# Reading a Protein Interface: An Antibody Fv Against a PadR-Family Regulator

Target, a PadR-family DNA-binding transcriptional regulator from Alicyclobacillaceae, possibly one domain of it: MAKDTSLPGKQNRHLPAFILLFLSKEDTHGGALWNRMNEMMPANWGIDSGAVYRVLRDLEERQCVTSYWNTEDTGPAKRIYHITPIGLDELKMWYEDICLRKKNLDFFIHEYESLNRIHEFNGETKE
Starting binder, an antibody Fv with heavy and light chains: VH: QVQLQQSDAELVKPGASVKISCKASGYNIIYSPLHWAKQKPEQGLEWIGYINPKDGKTKYNEKFKGKATLTADKSSSTAYMQLNSLTSEDSAVYFCKREGTSHWGQGTTLTVSS VL: DIQMTQSPASLSVSVGETVTITCRASENLDNEVAWYQQKQGKSPQLLVYAAKVLDDGVPSRFSGSGSGTQYSLKINSLQSEDFGSYYCQHEDELPLTFGGGTRLEIK

Predicted structure:
Amino acid sequence: MAKDTSLPGKQNRHLPAFILLFLSKEDTHGGALWNRMNEMMPANWGIDSGAVYRVLRDLEERQCVTSYWNTEDTGPAKRIYHITPIGLDELKMWYEDICLRKKNLDFFIHEYESLNRIHEFNGETKE
Amino acid sequence: QVQLQQSDAELVKPGASVKISCKASGYNIIYSPLHWAKQKPEQGLEWIGYINPKDGKTKYNEKFKGKATLTADKSSSTAYMQLNSLTSEDSAVYFCKREGTSHWGQGTTLTVSS
Amino acid sequence: DIQMTQSPASLSVSVGETVTITCRASENLDNEVAWYQQKQGKSPQLLVYAAKVLDDGVPSRFSGSGSGTQYSLKINSLQSEDFGSYYCQHEDELPLTFGGGTRLEIK
Repeated sequence: MAKDTSLPGKQNRHLPAFILLFLSKEDTHGGALWNRMNEMMPANWGIDSGAVYRVLRDLEERQCVTSYWNTEDTGPAKRIYHITPIGLDELKMWYEDICLRKKNLDFFIHEYESLNRIHEFNGETKE
Repeated sequence: QVQLQQSDAELVKPGASVKISCKASGYNIIYSPLHWAKQKPEQGLEWIGYINPKDGKTKYNEKFKGKATLTADKSSSTAYMQLNSLTSEDSAVYFCKREGTSHWGQGTTLTVSS
Repeated sequence: DIQMTQSPASLSVSVGETVTITCRASENLDNEVAWYQQKQGKSPQLLVYAAKVLDDGVPSRFSGSGSGTQYSLKINSLQSEDFGSYYCQHEDELPLTFGGGTRLEIK
């Protein structure tokens, strides 16, 4: 079920990070990446397949990934993506960025929860 | 900044061979396979095959097996297509194209004429 | 091999009109279809990839759609610079194949 949020501004900012992460674990094709993204996301955060291919094209243009055709199997040759050393460097930068953002989000959550405790104490102890 | 610069137009006689080059700049050639396509005047495009410069692996359209041979030289960042036993049916513009991007070479016109 | 049947083969239209070019694949595709524009004497230029994703710098009057075996390129409000040839190509599996092309002429 998709939830239509009223909050402003939405981007799949971290989609490149997750695509690079999945490719660092195994080479695969675009459809499989799209499926894995949808499996890990909350049900209401459906990822459009066009967004996945747009990110893959950008990553390939910047040489963070390459692709090749799997000609070793007896079936039709499919296009497979592979993360490069440049892509691994970018993945590390994404990891560091995500760590900083997690710290900021933890701070926000802590301060919000403290509002409830502050209001509780103010209601009991003083005006 | 990515560029694929192809060799100049060729005028050759039937039965000869020709080798068309595609020099890549602005990226490391081992990260992207290169494709080749043929276009006869006022006609559509035909895929010839690809080469992966990293390991030299190729795959050809069956129509071009025996006609075309794809190679690449990593040290010069150049891919090559050799066309053998030329006939007038081989007269066309030939393009190289980087996989997964919008980058095409400018085309090489081949004219086979007695 | 997957065949791409493109129509129409040619079309003559006026500036400002809307045009739709279609490609039918002989087998179901996973939306791995590209559309190219080719001007006389030039190499093809990518317009759309993955059936519907517009390449950077391509005017928004171009759009791609479709799934399965049916794919389309639409040009809204045609401009004089849009004349030329248009090709679809599937990228689902080897061998890659192109549609037969559409020559778009502007009156």

The prefix H: marks the binder's heavy chain and L: its light chain; a residue without a prefix belongs to the target. Numbering runs sequentially along each chain as shown, so it follows no antibody scheme. All structures here are models, and whether a mutation helps, hurts or leaves binding unchanged is a computed judgment, not a measurement.

The site combines helix residues (G50, Y53, R54, R57, E60, E61, P85, I86), strand residues (V65 to W69, and R79) and loop residues (Q63, T71, A77, K78, T84). It therefore offers an exposed aromatic, W69, amid both positive and negative charges. In the starting model the heavy chain covers Q63, S67, W69 and R79, while the light chain covers Y53, R54, R57 and the other side of W69. Each candidate below is made from the parent, the best design so far.

Candidate 1. Problem: H:G100P falls in CDR-H3, where G100's backbone hydrogen-bonds to R57. L:L94N falls in CDR-L3, where L94 lies against W69 and A77 and shares a backbone hydrogen bond with A77. Can the interface take both mutations? Solution: Predicted affinity falls sharply, and the parent stays. Neither new residue is placed reliably in the model. Polar asparagine probably suits W69 less well than greasy leucine, but the pair does not show which mutation does the harm.

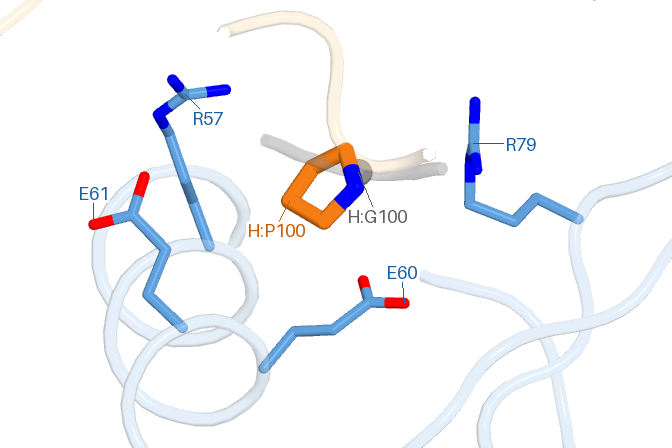
Close-up of H:G100P with target residues R57, E60, E61 and R79; the old side chain is gray, the new one orange and the target's residues blue. Only one of the repeated predictions is pictured each time, with dashes for its possible hydrogen bonds; the description keeps to bonds found in a majority of the models.

Candidate 2. Problem: H:E99R reverses a charge in CDR-H3. E99 forms a salt bridge with R79, hydrogen-bonds to S67 and W69, and rests on W69. L:A50M enlarges a small CDR-L2 residue that touches Y53. What follows? Solution: This is a poorer predicted binder, and the parent is kept. The model gives no dependable position for either new side chain. Arginine would bring positive charge towards R79, a likely cost, though the effect of L:A50M is not separated from it.

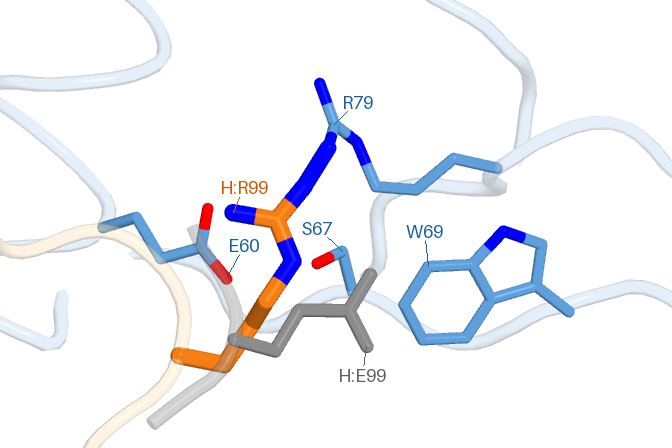
Close-up of H:E99R with target residues E60, S67, W69 and R79.

Candidate 3. Problem: Two neighbouring acids in CDR-L3 change together, L:D92Y and L:E93K. D92 forms a salt bridge with K78, and E93 sits against P76. Does the loop need its negative charges? Solution: The pair is predicted to bind better and becomes the parent. Y92 makes only light contact with W69, A77 and K78, and K93 with W69 and A77. L:E32 now forms a salt bridge with K78, which may make up for the loss of D92, but the contacts do not fully explain the gain.

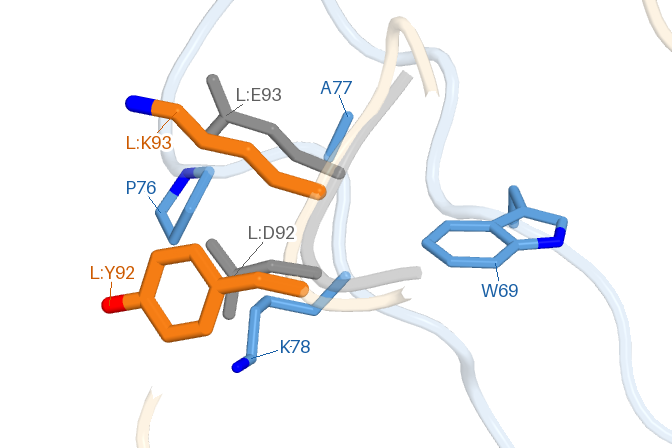
Close-up of L:D92Y and L:E93K with target residues W69, P76, A77 and K78.

Candidate 4. Problem: H:E99F replaces the acid that pairs with R79 and hydrogen-bonds to W69. L:L94I reshapes the greasy residue lying on W69 and A77. Can an aromatic ring stand in for a charge? Solution: Predicted affinity stays about level, so the parent remains. F99 still covers W69 and R79 but has no salt bridge, and I94 keeps W69 while losing A77. Perhaps the ring's contact with W69 offsets the missing charge pair.

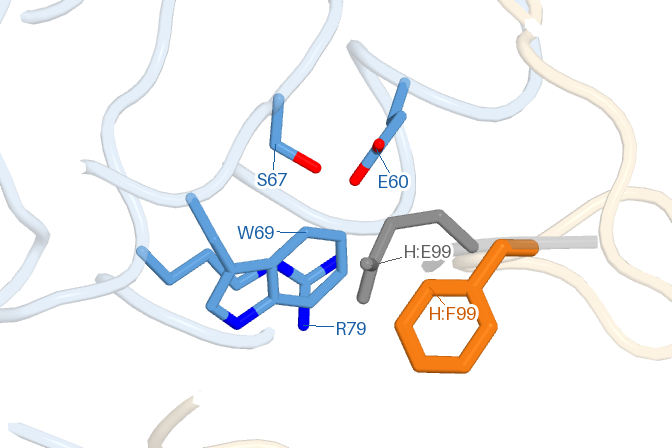
Close-up of H:E99F with target residues E60, S67, W69 and R79.

Candidate 5. Problem: H:E99Q, made alone, keeps nearly the size of the glutamate but removes its charge. The salt bridge with R79 is at stake, as are the contacts with W69. Which matters more, charge or polarity? Solution: Predicted binding is stronger, and Q99 enters the parent. It hydrogen-bonds to E60 and S67, including the backbone of S67, and still touches W69. A likely reason is that a neutral amide can sit beside acidic E60 without repulsion.

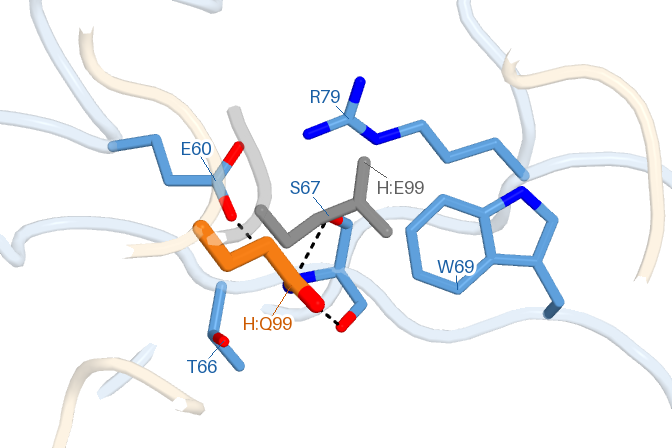
Close-up of H:E99Q with target residues E60, T66, S67, W69 and R79.

Candidate 6. Problem: L:K52S shortens a CDR-L2 lysine that forms a salt bridge with D48 and a hydrogen bond with S49. How much is that charged contact worth? Solution: The prediction hardly moves, and the parent is unchanged. S52 makes no lasting contact with the target, so the lysine's salt bridge appears to add little to predicted binding.

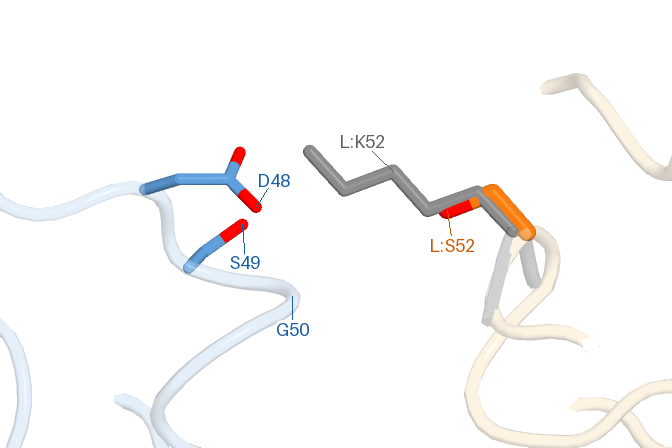
Close-up of L:K52S with target residues D48, S49 and G50.

Candidate 7. Problem: Three mutations arrive together. H:Y27R alters a CDR-H1 residue that touches Q63, H:R98S shortens a CDR-H3 side chain that hydrogen-bonds to the backbone of E61, and L:L96V trims a CDR-L3 residue resting on W69. What is the net effect? Solution: There is a large predicted loss, and none of the three is kept. R27 holds Q63 and reaches the backbone of E61, but S98 touches nothing steadily and V96 only grazes W69. The smaller side chains at 98 and 96 may leave gaps, though the blame cannot be divided.

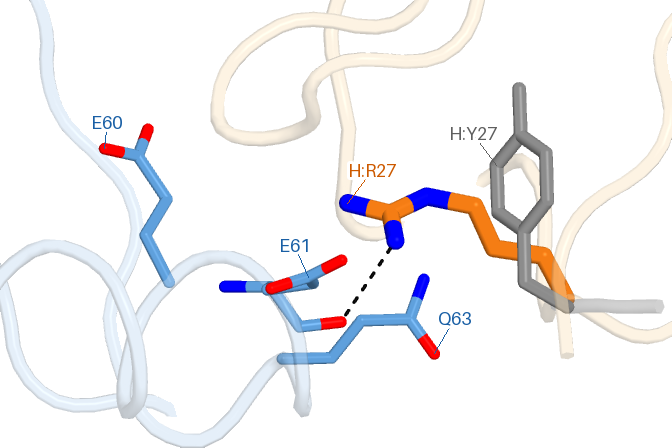
Close-up of H:Y27R with target residues E60, E61 and Q63.

Candidate 8. Problem: H:Y31I removes a CDR-H1 aromatic that covers Q63, T84, P85 and I86. H:K59L replaces a CDR-H2 lysine that hydrogen-bonds to T71. Will greasy side chains serve as well? Solution: The candidate is predicted to bind worse, and the parent stands. I31 keeps only Q63, while L59 touches T71 without the hydrogen bond. Isoleucine is smaller than tyrosine, which may explain the lost coverage, but the two mutations are not tested apart here.

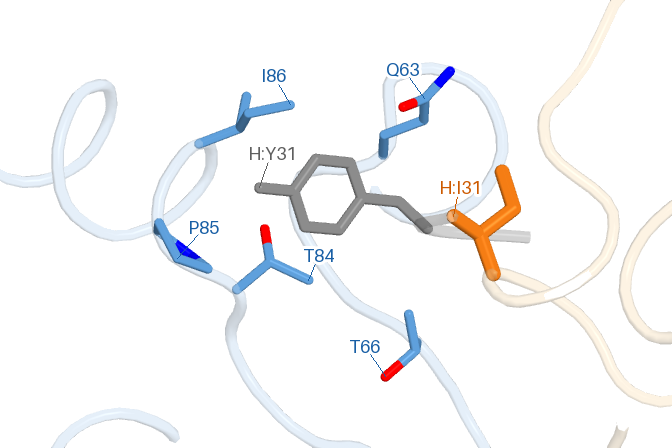
Close-up of H:Y31I with target residues Q63, T66, T84, P85 and I86.

Candidate 9. Problem: In CDR-H3, H:G100S adds a side chain where glycine lightly meets R57, E60 and R79, and H:S102G removes one that grazes R57. In CDR-L3, L:L96I reshapes a residue lying on W69. Do added polar contacts pay? Solution: Predicted affinity falls, and the parent carries on. S100 does gain hydrogen bonds to E60 and R79, and I96 stays on W69, but the backbone hydrogen bond from H:T101 to R57 disappears. The contacts do not settle why the trio loses.

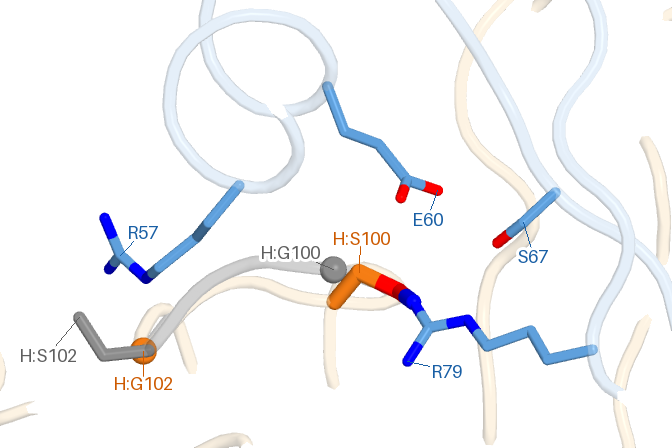
Close-up of H:G100S and H:S102G with target residues R57, E60, S67 and R79.

Candidate 10. Problem: L:Y49R puts a positive charge at a framework position where tyrosine lies against R54 and R57. Is this a good place for arginine? Solution: No gain is predicted; the candidate is a poorer predicted binder and is dropped. R49 still touches R57, but with like charges close together. That repulsion is the probable cost, even though L:D56 gains a salt bridge with R57.

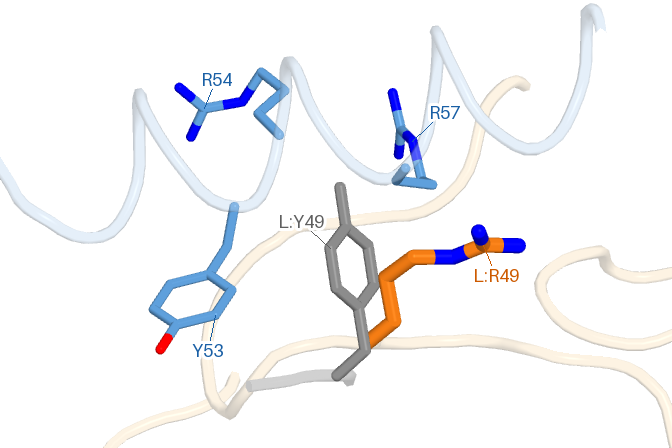
Close-up of L:Y49R with target residues Y53, R54 and R57.

Candidate 11. Problem: L:Y49F, at the same framework position, keeps the aromatic ring against R54 and R57 but drops the hydroxyl. Does the hydroxyl matter? Solution: Predicted binding is about the same, and the parent keeps its tyrosine. F49 covers R54 and R57 and also touches Y53. The ring seems to do most of the work here.

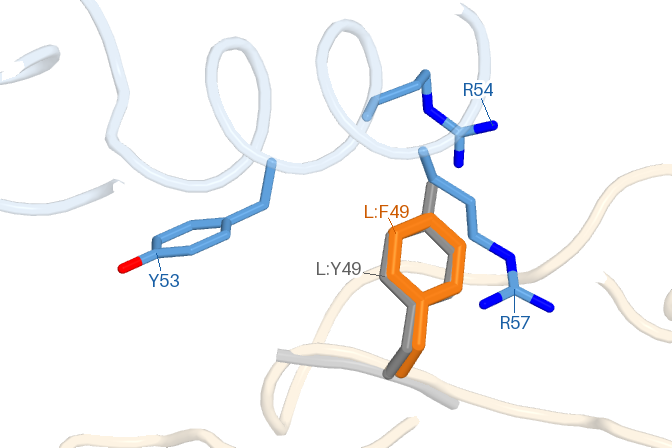
Close-up of L:Y49F with target residues Y53, R54 and R57.

Candidate 12. Problem: H:Q99N shortens the amide that hydrogen-bonds to E60 and S67 and touches W69. H:G100P stiffens the next residue, which lightly meets R57, E60 and R79. Can CDR-H3 absorb both? Solution: Predicted affinity barely changes, and the parent is retained. N99 keeps the hydrogen bonds to E60 and S67 but leaves W69, while P100 touches E60 and E61. The shared amide group probably explains why the polar contacts survive.

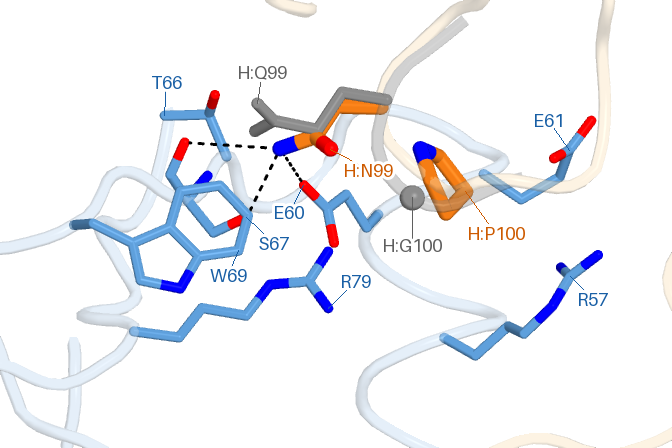
Close-up of H:Q99N and H:G100P with target residues R57, E60, E61, T66, S67, W69 and R79.

Candidate 13. Problem: H:Q99N returns, now with L:A50H in CDR-L2, where alanine touches Y53, and L:L94I in CDR-L3, where leucine lies on W69. What does the combination do? Solution: It is a better predicted binder, and all three mutations enter the parent. N99 keeps its hydrogen bonds to E60 and S67, H50 meets Y53, and I94 stays on W69. Histidine's aromatic ring may suit Y53, but no variant isolates its share of the gain.

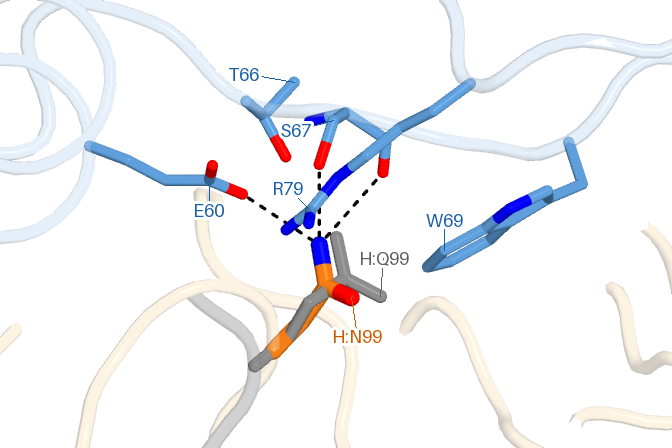
Close-up of H:Q99N with target residues E60, T66, S67, W69 and R79.

Candidate 14. Problem: H:N99E, made alone, puts the acid back in CDR-H3, where asparagine hydrogen-bonds to E60 and S67. Would a salt bridge with R79 be worth more? Solution: Predicted affinity drops heavily, and N99 stays. E99 does pair with R79 and touch W69, but it loses the hydrogen bonds and sits near E60. Repulsion between the two acids is a likely reason.

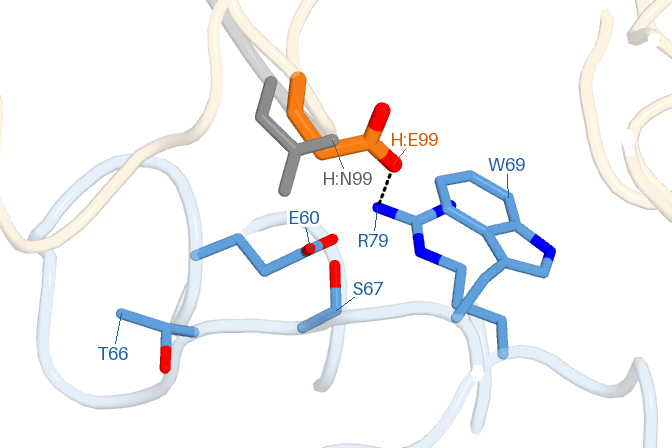
Close-up of H:N99E with target residues E60, T66, S67, W69 and R79.

Candidate 15. Problem: H:N99E is tried again, this time with L:Y92D, which replaces a tyrosine lightly touching W69, A77, K78 and R79. Can two acids work together where one was tested? Solution: The predicted loss is again large, and the parent holds. E99 pairs with R79 and D92 with K78, yet E99 still lies close to E60. Those salt bridges apparently do not repay the repulsion, although the separate effect of L:Y92D is unknown.

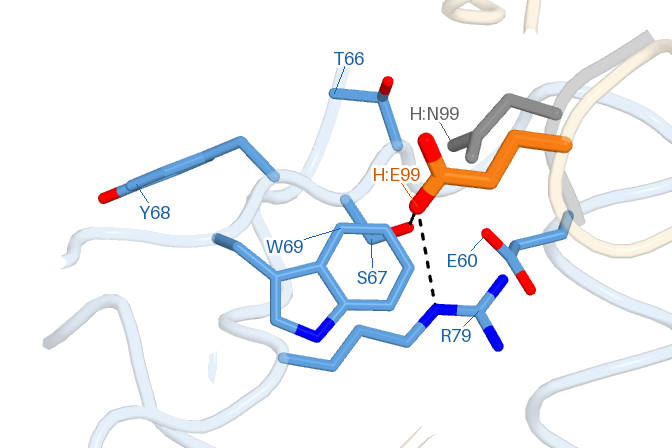
Close-up of H:N99E with target residues E60, T66, S67, Y68, W69 and R79.

Candidate 16. Problem: H:Y31T, made alone, cuts back the CDR-H1 tyrosine that covers Q63, T84, P85 and I86 and whose backbone hydrogen-bonds to T66. Is a small polar residue enough? Solution: Predicted binding is weaker, so Y31 remains. T31 touches and hydrogen-bonds to Q63 but loses the other contacts. Threonine is probably too small to cover this patch.

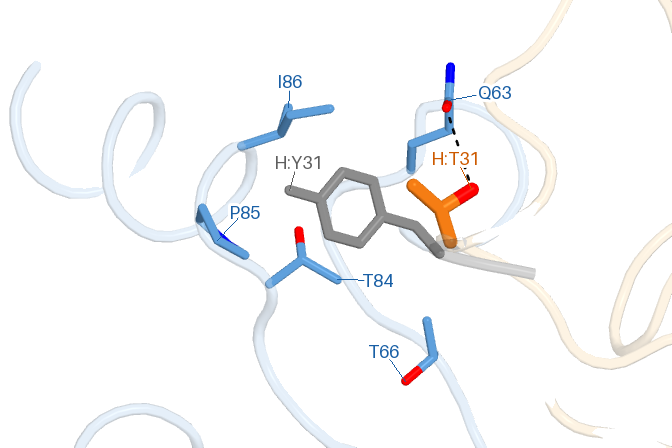
Close-up of H:Y31T with target residues Q63, T66, T84, P85 and I86.

Candidate 17. Problem: H:Y27I swaps another CDR-H1 tyrosine, one that touches only Q63, for a greasy residue with no ring. Is the aromatic needed here? Solution: The prediction is essentially unchanged, and the parent keeps Y27. I27 still rests on Q63, so bulk alone may be enough at this position.

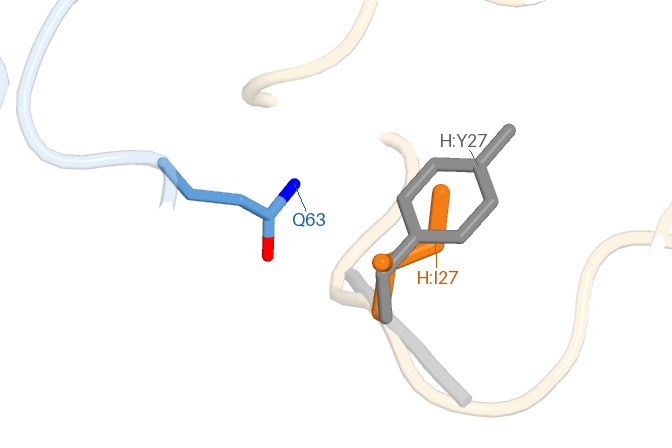
Close-up of H:Y27I with target residue Q63.

The best design is therefore candidate 13, a large predicted gain over the start. It carries H:E99N, L:A50H, L:D92Y, L:E93K and L:L94I.

Final binder, heavy and light chains: VH: QVQLQQSDAELVKPGASVKISCKASGYNIIYSPLHWAKQKPEQGLEWIGYINPKDGKTKYNEKFKGKATLTADKSSSTAYMQLNSLTSEDSAVYFCKRNGTSHWGQGTTLTVSS VL: DIQMTQSPASLSVSVGETVTITCRASENLDNEVAWYQQKQGKSPQLLVYHAKVLDDGVPSRFSGSGSGTQYSLKINSLQSEDFGSYYCQHEYKIPLTFGGGTRLEIK

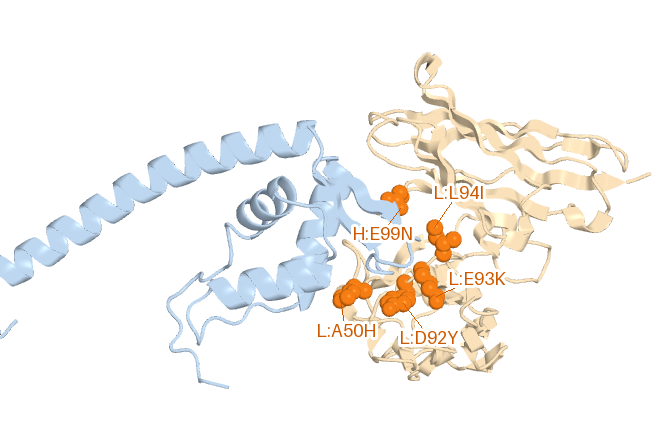
The whole final complex, with the target pale blue, the binder pale orange, and the side chains that differ from the start shown as orange spheres.

What does this target want from a binder? The predictions favor a neutral amide at H:99, beside E60 and S67. Glutamine beats glutamate when tested alone, asparagine sits in the best design, and restoring glutamate costs heavily despite its salt bridge with R79. Arginine there also appears in a losing pair.

At H:31 the predictions favor a large aromatic over Q63, T84, P85 and I86: threonine alone loses, as does a pair containing isoleucine. At L:49 they favor an aromatic ring against R54 and R57, with or without its hydroxyl, and disfavor added positive charge. W69 appears to want greasy neighbours from CDR-L3. Leucine and isoleucine both serve at L:94, whereas asparagine there, and valine or isoleucine at L:96, occur only in losing combinations.

Histidine at L:50, and tyrosine and lysine at L:92 and L:93, belong to winning combinations, so their individual worth stays open. H:27 and L:52 look tolerant, at least of isoleucine and serine respectively. The broad caution is to judge a charge by all its neighbours: near E60 or R57, a like charge can cost more than a new salt bridge returns.